Nanobody mutations against a zinc-ribbon domain-containing protein from Feifania hominis

The surface covered by the binder consisted of two helical stretches of the target and the loop between them, with a mixture of charged and hydrophobic side chains. The target was a zinc-ribbon domain-containing protein from Feifania hominis, and the binder was a nanobody (VHH). Nothing was measured; all structures and outcomes were computed.

Target sequence: MGLSGDIMNKVKKATETATQKVGELTESAKLNMEISAVESDINDLYRELGRAVYFAAKTSDSIFDPAELIGKIDGKTDRLVELKAQQDDRRGLKTCAACGKRTDAENEFCPACGKKLD

Starting binder: QVQLQESGGGLVQPGGSLRLSCSASGSNLIDYDMGWYRQALGKQRELVANIFSSGVIIYIDSVKGRFTISRDNAKNMVYLQMNSLKPEDTAVYFCNAAPPGEYVPFHDAAYWGQGTQVTVSS

The two are predicted to dock like this:
Amino acid sequence: MGLSGDIMNKVKKATETATQKVGELTESAKLNMEISAVESDINDLYRELGRAVYFAAKTSDSIFDPAELIGKIDGKTDRLVELKAQQDDRRGLKTCAACGKRTDAENEFCPACGKKLD
Amino acid sequence: QVQLQESGGGLVQPGGSLRLSCSASGSNLIDYDMGWYRQALGKQRELVANIFSSGVIIYIDSVKGRFTISRDNAKNMVYLQMNSLKPEDTAVYFCNAAPPGEYVPFHDAAYWGQGTQVTVSS
């Protein structure tokens, strides 16, 4: 009778582990999708900026002020940095403030430049 | 075929205001770049303002600060608000629509309205 109880405990543990793994994959997929969407938005804004600059260069006496587009790009870039930091946290990584190398969050020093990691 | 129809032209005194409207039929213009051009008597057609499908706006220098282009994609309309009008603004004003990825001065695929007369005189 102890063997059947032991089998039930192992099945319960395996089920709980599988449920947790599915939940982690789902949240990782949502984060990756949001990162991709923001990257796509930034690329679209670059194309819009390029189209506007090109149009203005080819049209006599036209004036294009890029400030609004640059502001949108800055906002999306800030959001992307935030999302990539969340992705790094889920992966156990951090970014060296001195050189930008992404490394294991448990390291005390950057393996690329030697500076102390936060 | 896309058809564009301008309205709102007329006679106005210097310093006055007019609002031009351009309605489209035959297609949804949400992805089109839209613009206003003008042609004074004896002169070539020139850009006044362009609004890209993204909402990015370009004006010629002589109208910046006085004219405002806008679009209403839900109503399939583009507008030109013209303030502080001057005699040199007198022209026939044309609405333009260009398909995605086409630069209007270089491509015959752009659609044009028939024009609306704006006359600024004292």

Numbering ran sequentially along each chain, not by an antibody scheme. Each design was made from, and compared with, the best so far, called the reference.

1. F52S changed a CDR2 phenylalanine whose contacts were unknown, because the starting binder could not be placed reliably on the target. Weaker binding was computed for F52S, and the start remained the reference. The variant's placement was also uncertain, so contacts could not explain the result.

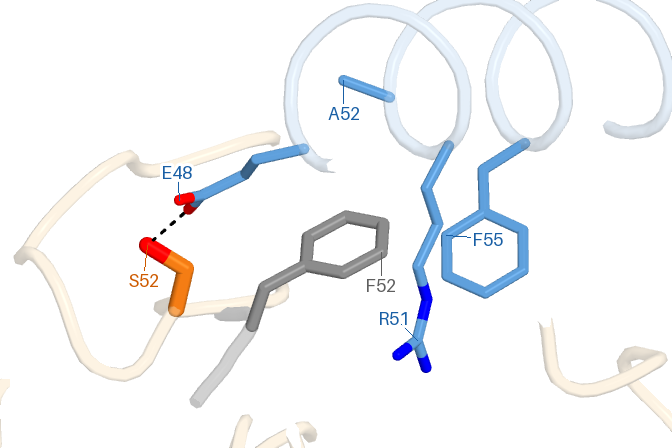
F52S near target Glu48, Arg51, Ala52 and Phe55, with the old side chain gray, the new one orange and target residues blue. Here and below, any dashes link polar atoms that lie close in one sampled model; the description keeps to bonds found in a majority of the models.

2. V56A+I58V shortened two CDR2 side chains, neither with established contacts. The binder was now predicted to bind more readily, and this design became the reference. In a now well-defined pose, binder Ala56 lay against target Phe64 and Leu69, and binder Val58 against target Phe55, Ala56 and Phe64. Smaller groups may have let CDR2 settle onto this hydrophobic patch, though neither mutation was tested alone.

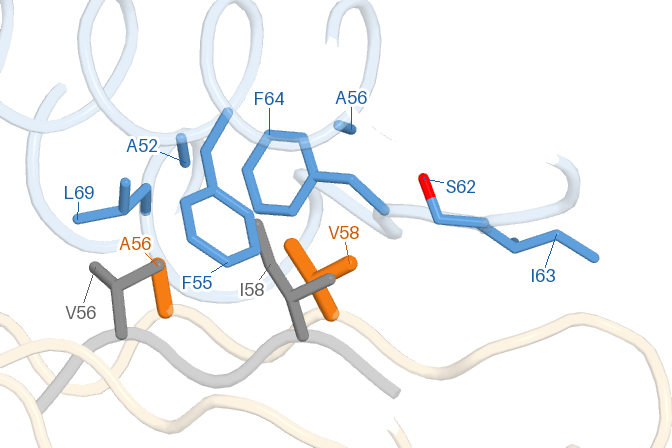
V56A+I58V with target Phe55, Ala56, Phe64 and Leu69.

3. F52Y+I57V altered two CDR2 residues: Phe52 had rested on target Arg51, Ala52 and Phe55, while Ile57 grazed target Ile63 and Phe64. The predicted outcome was a greatly destabilized complex. No reliable pose remained. The added hydroxyl may have fitted poorly, but its effect could not be separated from that of I57V.

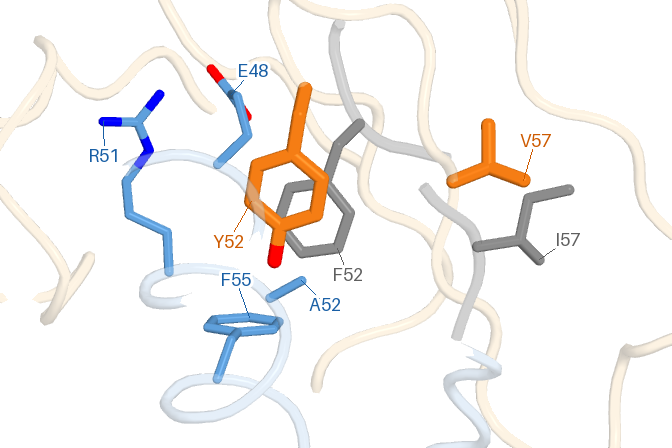
F52Y+I57V with target Glu48, Arg51, Ala52 and Phe55.

4. Y103F removed the hydroxyl from a CDR3 tyrosine that touched target Tyr54. Computed binding was essentially unaltered, and the reference stayed. The new ring met target Phe55 instead, perhaps trading one aromatic contact for a similar one.

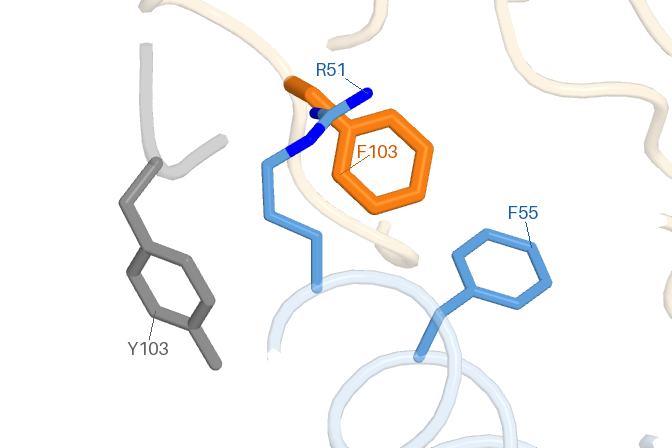
Y103F with target Arg51 and Phe55, the old binder laid onto the new pose.

5. S53P replaced a CDR2 serine that only brushed target Glu48 and Arg51. With proline, the binder was expected to bind more readily, and the mutation was carried forward. Pro53 itself still made little contact, but binder Phe52 reached target Glu48, and binder Ser54 exchanged packing on that glutamate for a backbone hydrogen bond. Framework Asp61 also met the target's Asp61. Proline probably restrained CDR2 in a shape that positioned its neighbours well.

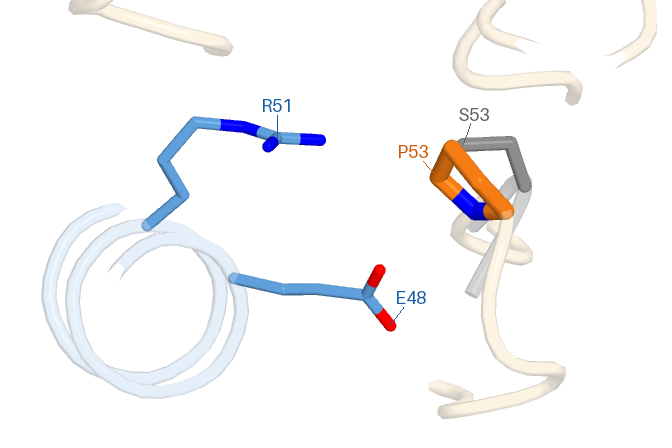
S53P with target Glu48 and Arg51.

6. I57T+P105F changed CDR2 Ile57, at the edge of target Ile63 and Phe64, and CDR3 Pro105, which lay on target Phe55. The pair left the modelled complex about as stable and was not kept. Binder Thr57 stayed peripheral, Phe105 met target Tyr54 and Lys58, and the contact between the two Asp61 residues disappeared. Both positions seemed tolerant, although opposing effects could have cancelled.

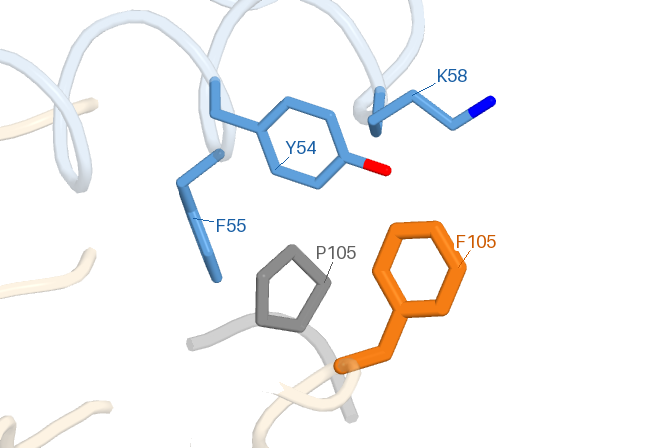
P105F with target Tyr54, Phe55 and Lys58.

7. F52L+S54N replaced binder Phe52, seated on target Glu48, Arg51, Ala52 and Phe55, and binder Ser54, hydrogen-bonded to target Glu48 and Lys72. Much weaker binding was computed. The binder could no longer be placed with confidence. Loss of the flat ring, disturbed hydrogen bonding or both may have been responsible.

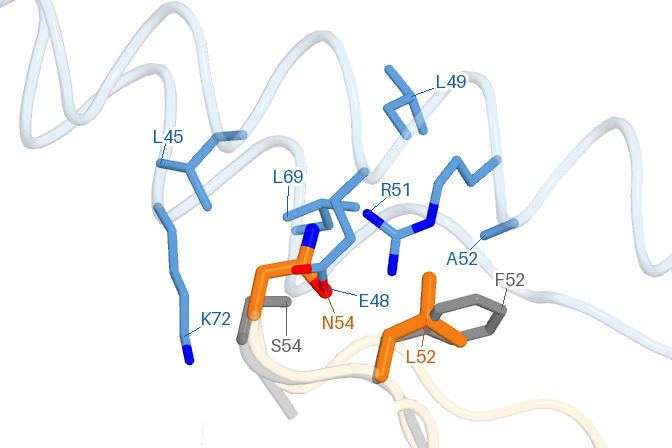
F52L+S54N laid onto the earlier design's pose, with target Leu45, Glu48, Arg51 and Lys72.

8. P53M+G55R changed two CDR2 residues in light contact with the target, Pro53 with Glu48 and Arg51, and Gly55 with Glu48 and Lys72. The binder was predicted to bind far less readily. It had no dependable pose, possibly because the loop's turn relied on the unusual backbone preferences of proline, glycine or both.

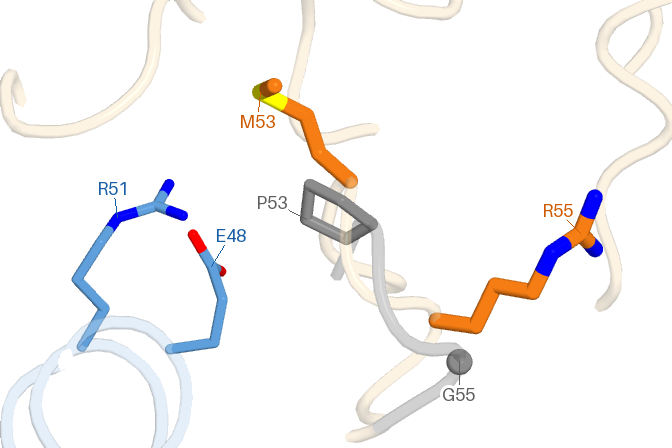
P53M+G55R with target Glu48 and Arg51.

9. G101W enlarged a CDR3 residue that had no consistent target contact. Predicted stability was about unchanged, and the reference stood. Binder Ala56 registered contact with target Leu69, as in design 2, but the tryptophan found no steady partner, suggesting that it lay outside the interface.

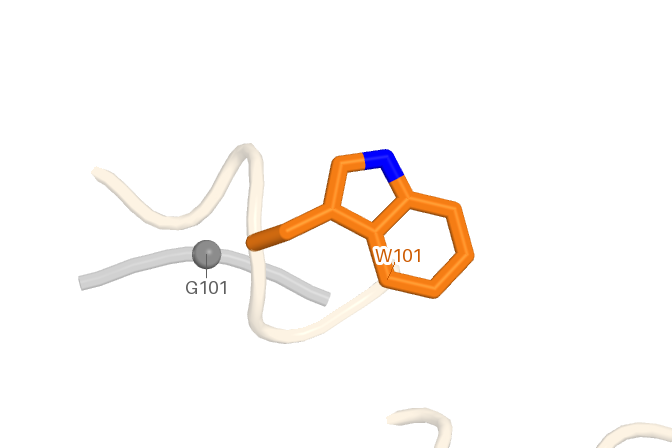
G101W, with no target residue close enough to draw.

10. P53V exchanged the binder proline that skimmed target Glu48 and Arg51. The computation gave weaker binding. Valine touched the same residues just as lightly, but target Glu48 lost its contact with binder Phe52 and its hydrogen bonds with binder Ser54. Packing gained by binder Ser54 and Ala56 apparently did not compensate. This supported a role for proline in shaping the loop.

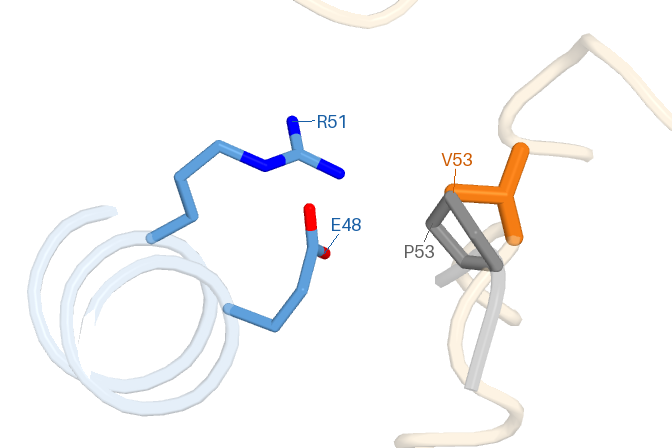
P53V with target Glu48 and Arg51.

11. S54L replaced the CDR2 serine that made backbone hydrogen bonds to target Glu48 and Lys72 and a side-chain bond to Glu48. The binder was now expected to bind far more readily, and this design became the reference. Leucine kept the backbone bonds and nestled against target Asp44, Leu45 and Glu48. Binder Gly55 and Ala56 gained backbone bonds to Glu48, while framework Asp61 and Lys64 lost packing on target Asp61 and Ile63, respectively. Covering the helix with a nonpolar group, together with the new backbone bonds, likely outweighed the lost hydroxyl.

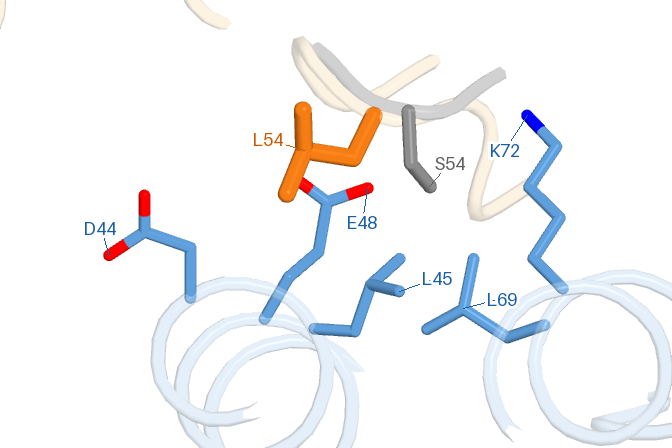
S54L with target Asp44, Leu45, Glu48, Leu69 and Lys72.

12. L54T substituted the binder leucine covering target Asp44, Leu45 and Glu48. The modelled complex was strongly destabilized. Threonine retained the backbone bonds and added a hydrogen bond to target Glu48, but did not reach Asp44, and binder Ala56 lost target Leu69. As with serine, a hydroxyl seemed a poor substitute for length and nonpolar surface.

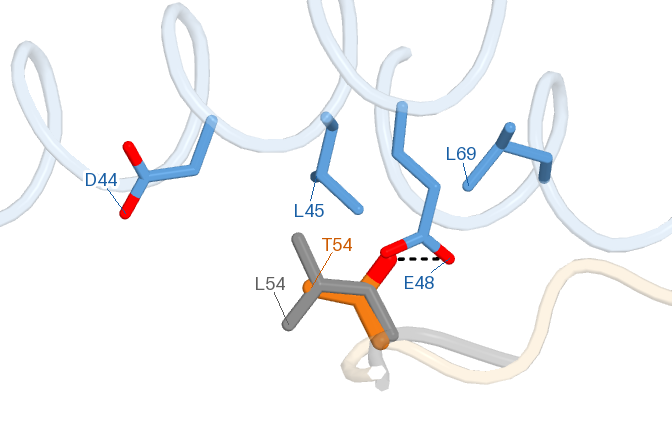
L54T with target Asp44, Leu45, Glu48 and Leu69.

13. A56F added a ring to the CDR2 alanine lying against target Glu48, Phe64 and Leu69. Computed binding was much weaker. Phenylalanine kept those contacts and added target Leu49 and Ala52, so the contacts alone did not explain the drop. The ring may have crowded a space suited to a methyl group.

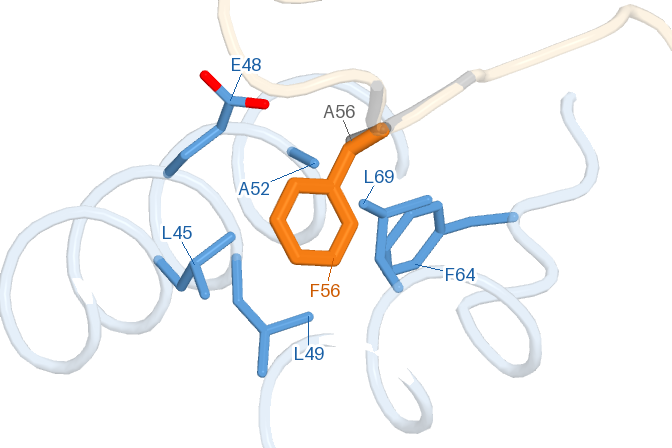
A56F with target Glu48, Leu49, Ala52, Phe64 and Leu69.

14. F52Q+L54R replaced binder Phe52, on target Glu48, Arg51, Ala52 and Phe55, and binder Leu54, on target Asp44, Leu45 and Glu48. The binder was predicted to bind less readily. Glutamine hydrogen-bonded to target Arg51 but lost Phe55; arginine preserved leucine's contacts and formed a salt bridge with target Asp44. The polar bonds probably did not repay the lost hydrophobic burial, though the cost could not be assigned to either mutation.

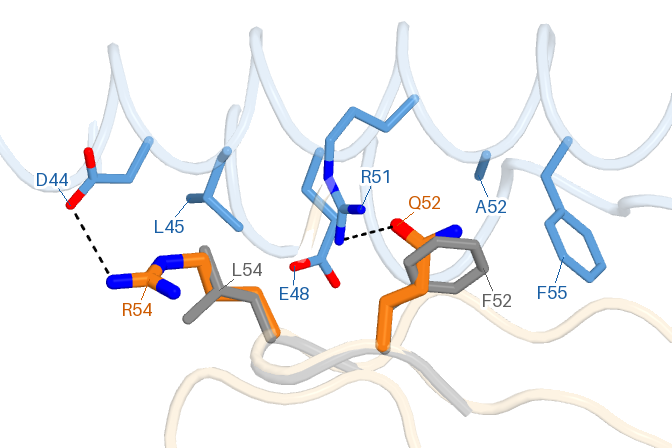
F52Q+L54R with target Asp44, Leu45, Glu48, Arg51 and Phe55.

15. V58W enlarged the CDR2 valine seated on target Phe55, Ala56 and Phe64. The predicted outcome was a much less stable complex. Tryptophan reached target Thr59 and Ser62 but lost Phe64, and framework Leu47 came away from target Thr59. The indole was probably too large for the valine's niche.

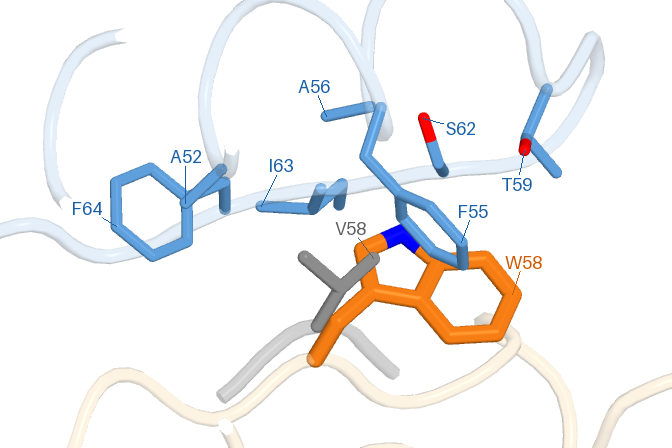
V58W with target Phe55, Ala56, Thr59, Ser62 and Phe64.

16. F106N changed a CDR3 phenylalanine with no lasting target contact. Computed binding was about the same, and the mutation was not kept. The two Asp61 residues touched again, but the asparagine found no partner, consistent with a position away from the interface.

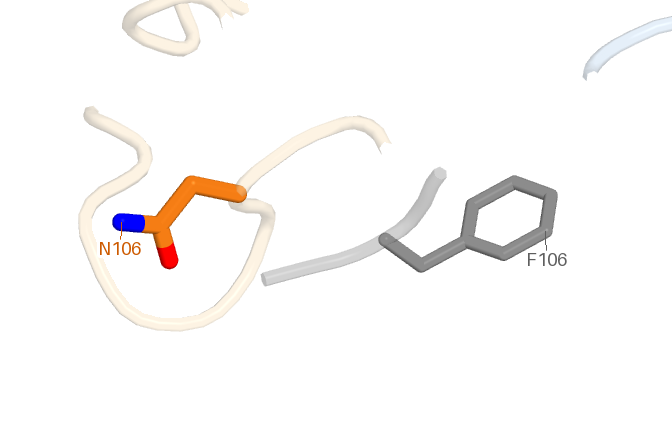
F106N, the old binder laid onto the new pose, with no target residue near enough to draw.

17. F106S+H107P altered adjacent CDR3 residues, neither in steady contact with the target. The binder was expected to bind much as before, and the reference stayed. Neither new residue engaged the target, which likely explained why even proline was tolerated.

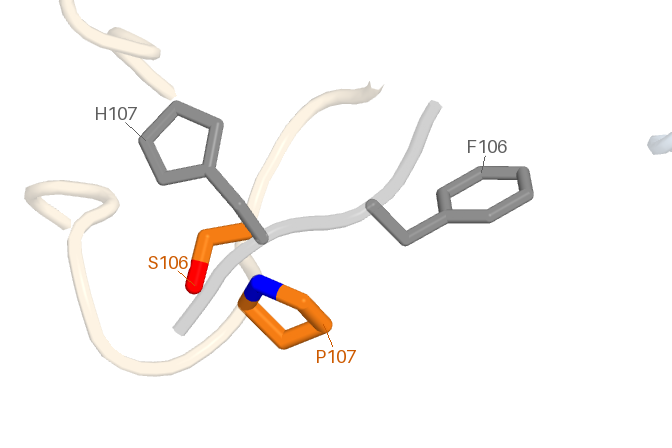
F106S+H107P, the old binder laid onto the new pose, with no target residue in drawing range.

The best overall was design 11, carrying S53P+S54L+V56A+I58V. It had a confidently modelled interface and was predicted to bind far better than the start.

Final binder: QVQLQESGGGLVQPGGSLRLSCSASGSNLIDYDMGWYRQALGKQRELVANIFPLGAIVYIDSVKGRFTISRDNAKNMVYLQMNSLKPEDTAVYFCNAAPPGEYVPFHDAAYWGQGTQVTVSS

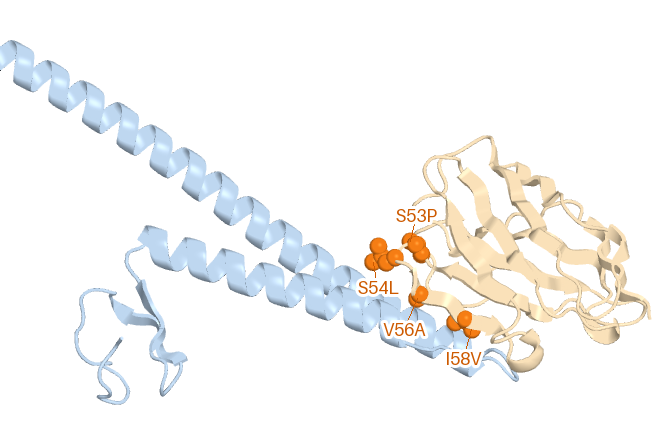
The whole final complex, with the target pale blue, the binder pale orange and side chains that differ from the start as orange spheres.

The predictions favored an interface carried by CDR2. On the binder, they favored phenylalanine at 52 against target Arg51, Ala52 and Phe55, and a long nonpolar side chain, leucine, at 54 over target Leu45. Proline at 53 appeared to shape the turn from which the backbone of binder residues 54 to 56 bonded to target Glu48. Small nonpolar groups, alanine at 56 and valine at 58, suited the patch around target Phe64.

Several supporting contacts were never varied. Binder Asp33 formed a salt bridge with target Arg51, and binder Leu47 and Asn50 lay on target Phe55. Binder Tyr59 and Asp61 made backbone-to-backbone hydrogen bonds with target Ile63 and Asp61, respectively.

The predictions disfavored bulky aromatics at binder positions 56 and 58, short polar residues at 54, and loss of Pro53. Every design replacing binder Phe52 or Gly55 also fared worse, although most carried a second mutation. The CDR3 changes tried made little difference, and extra contacts alone did not ensure better predicted binding.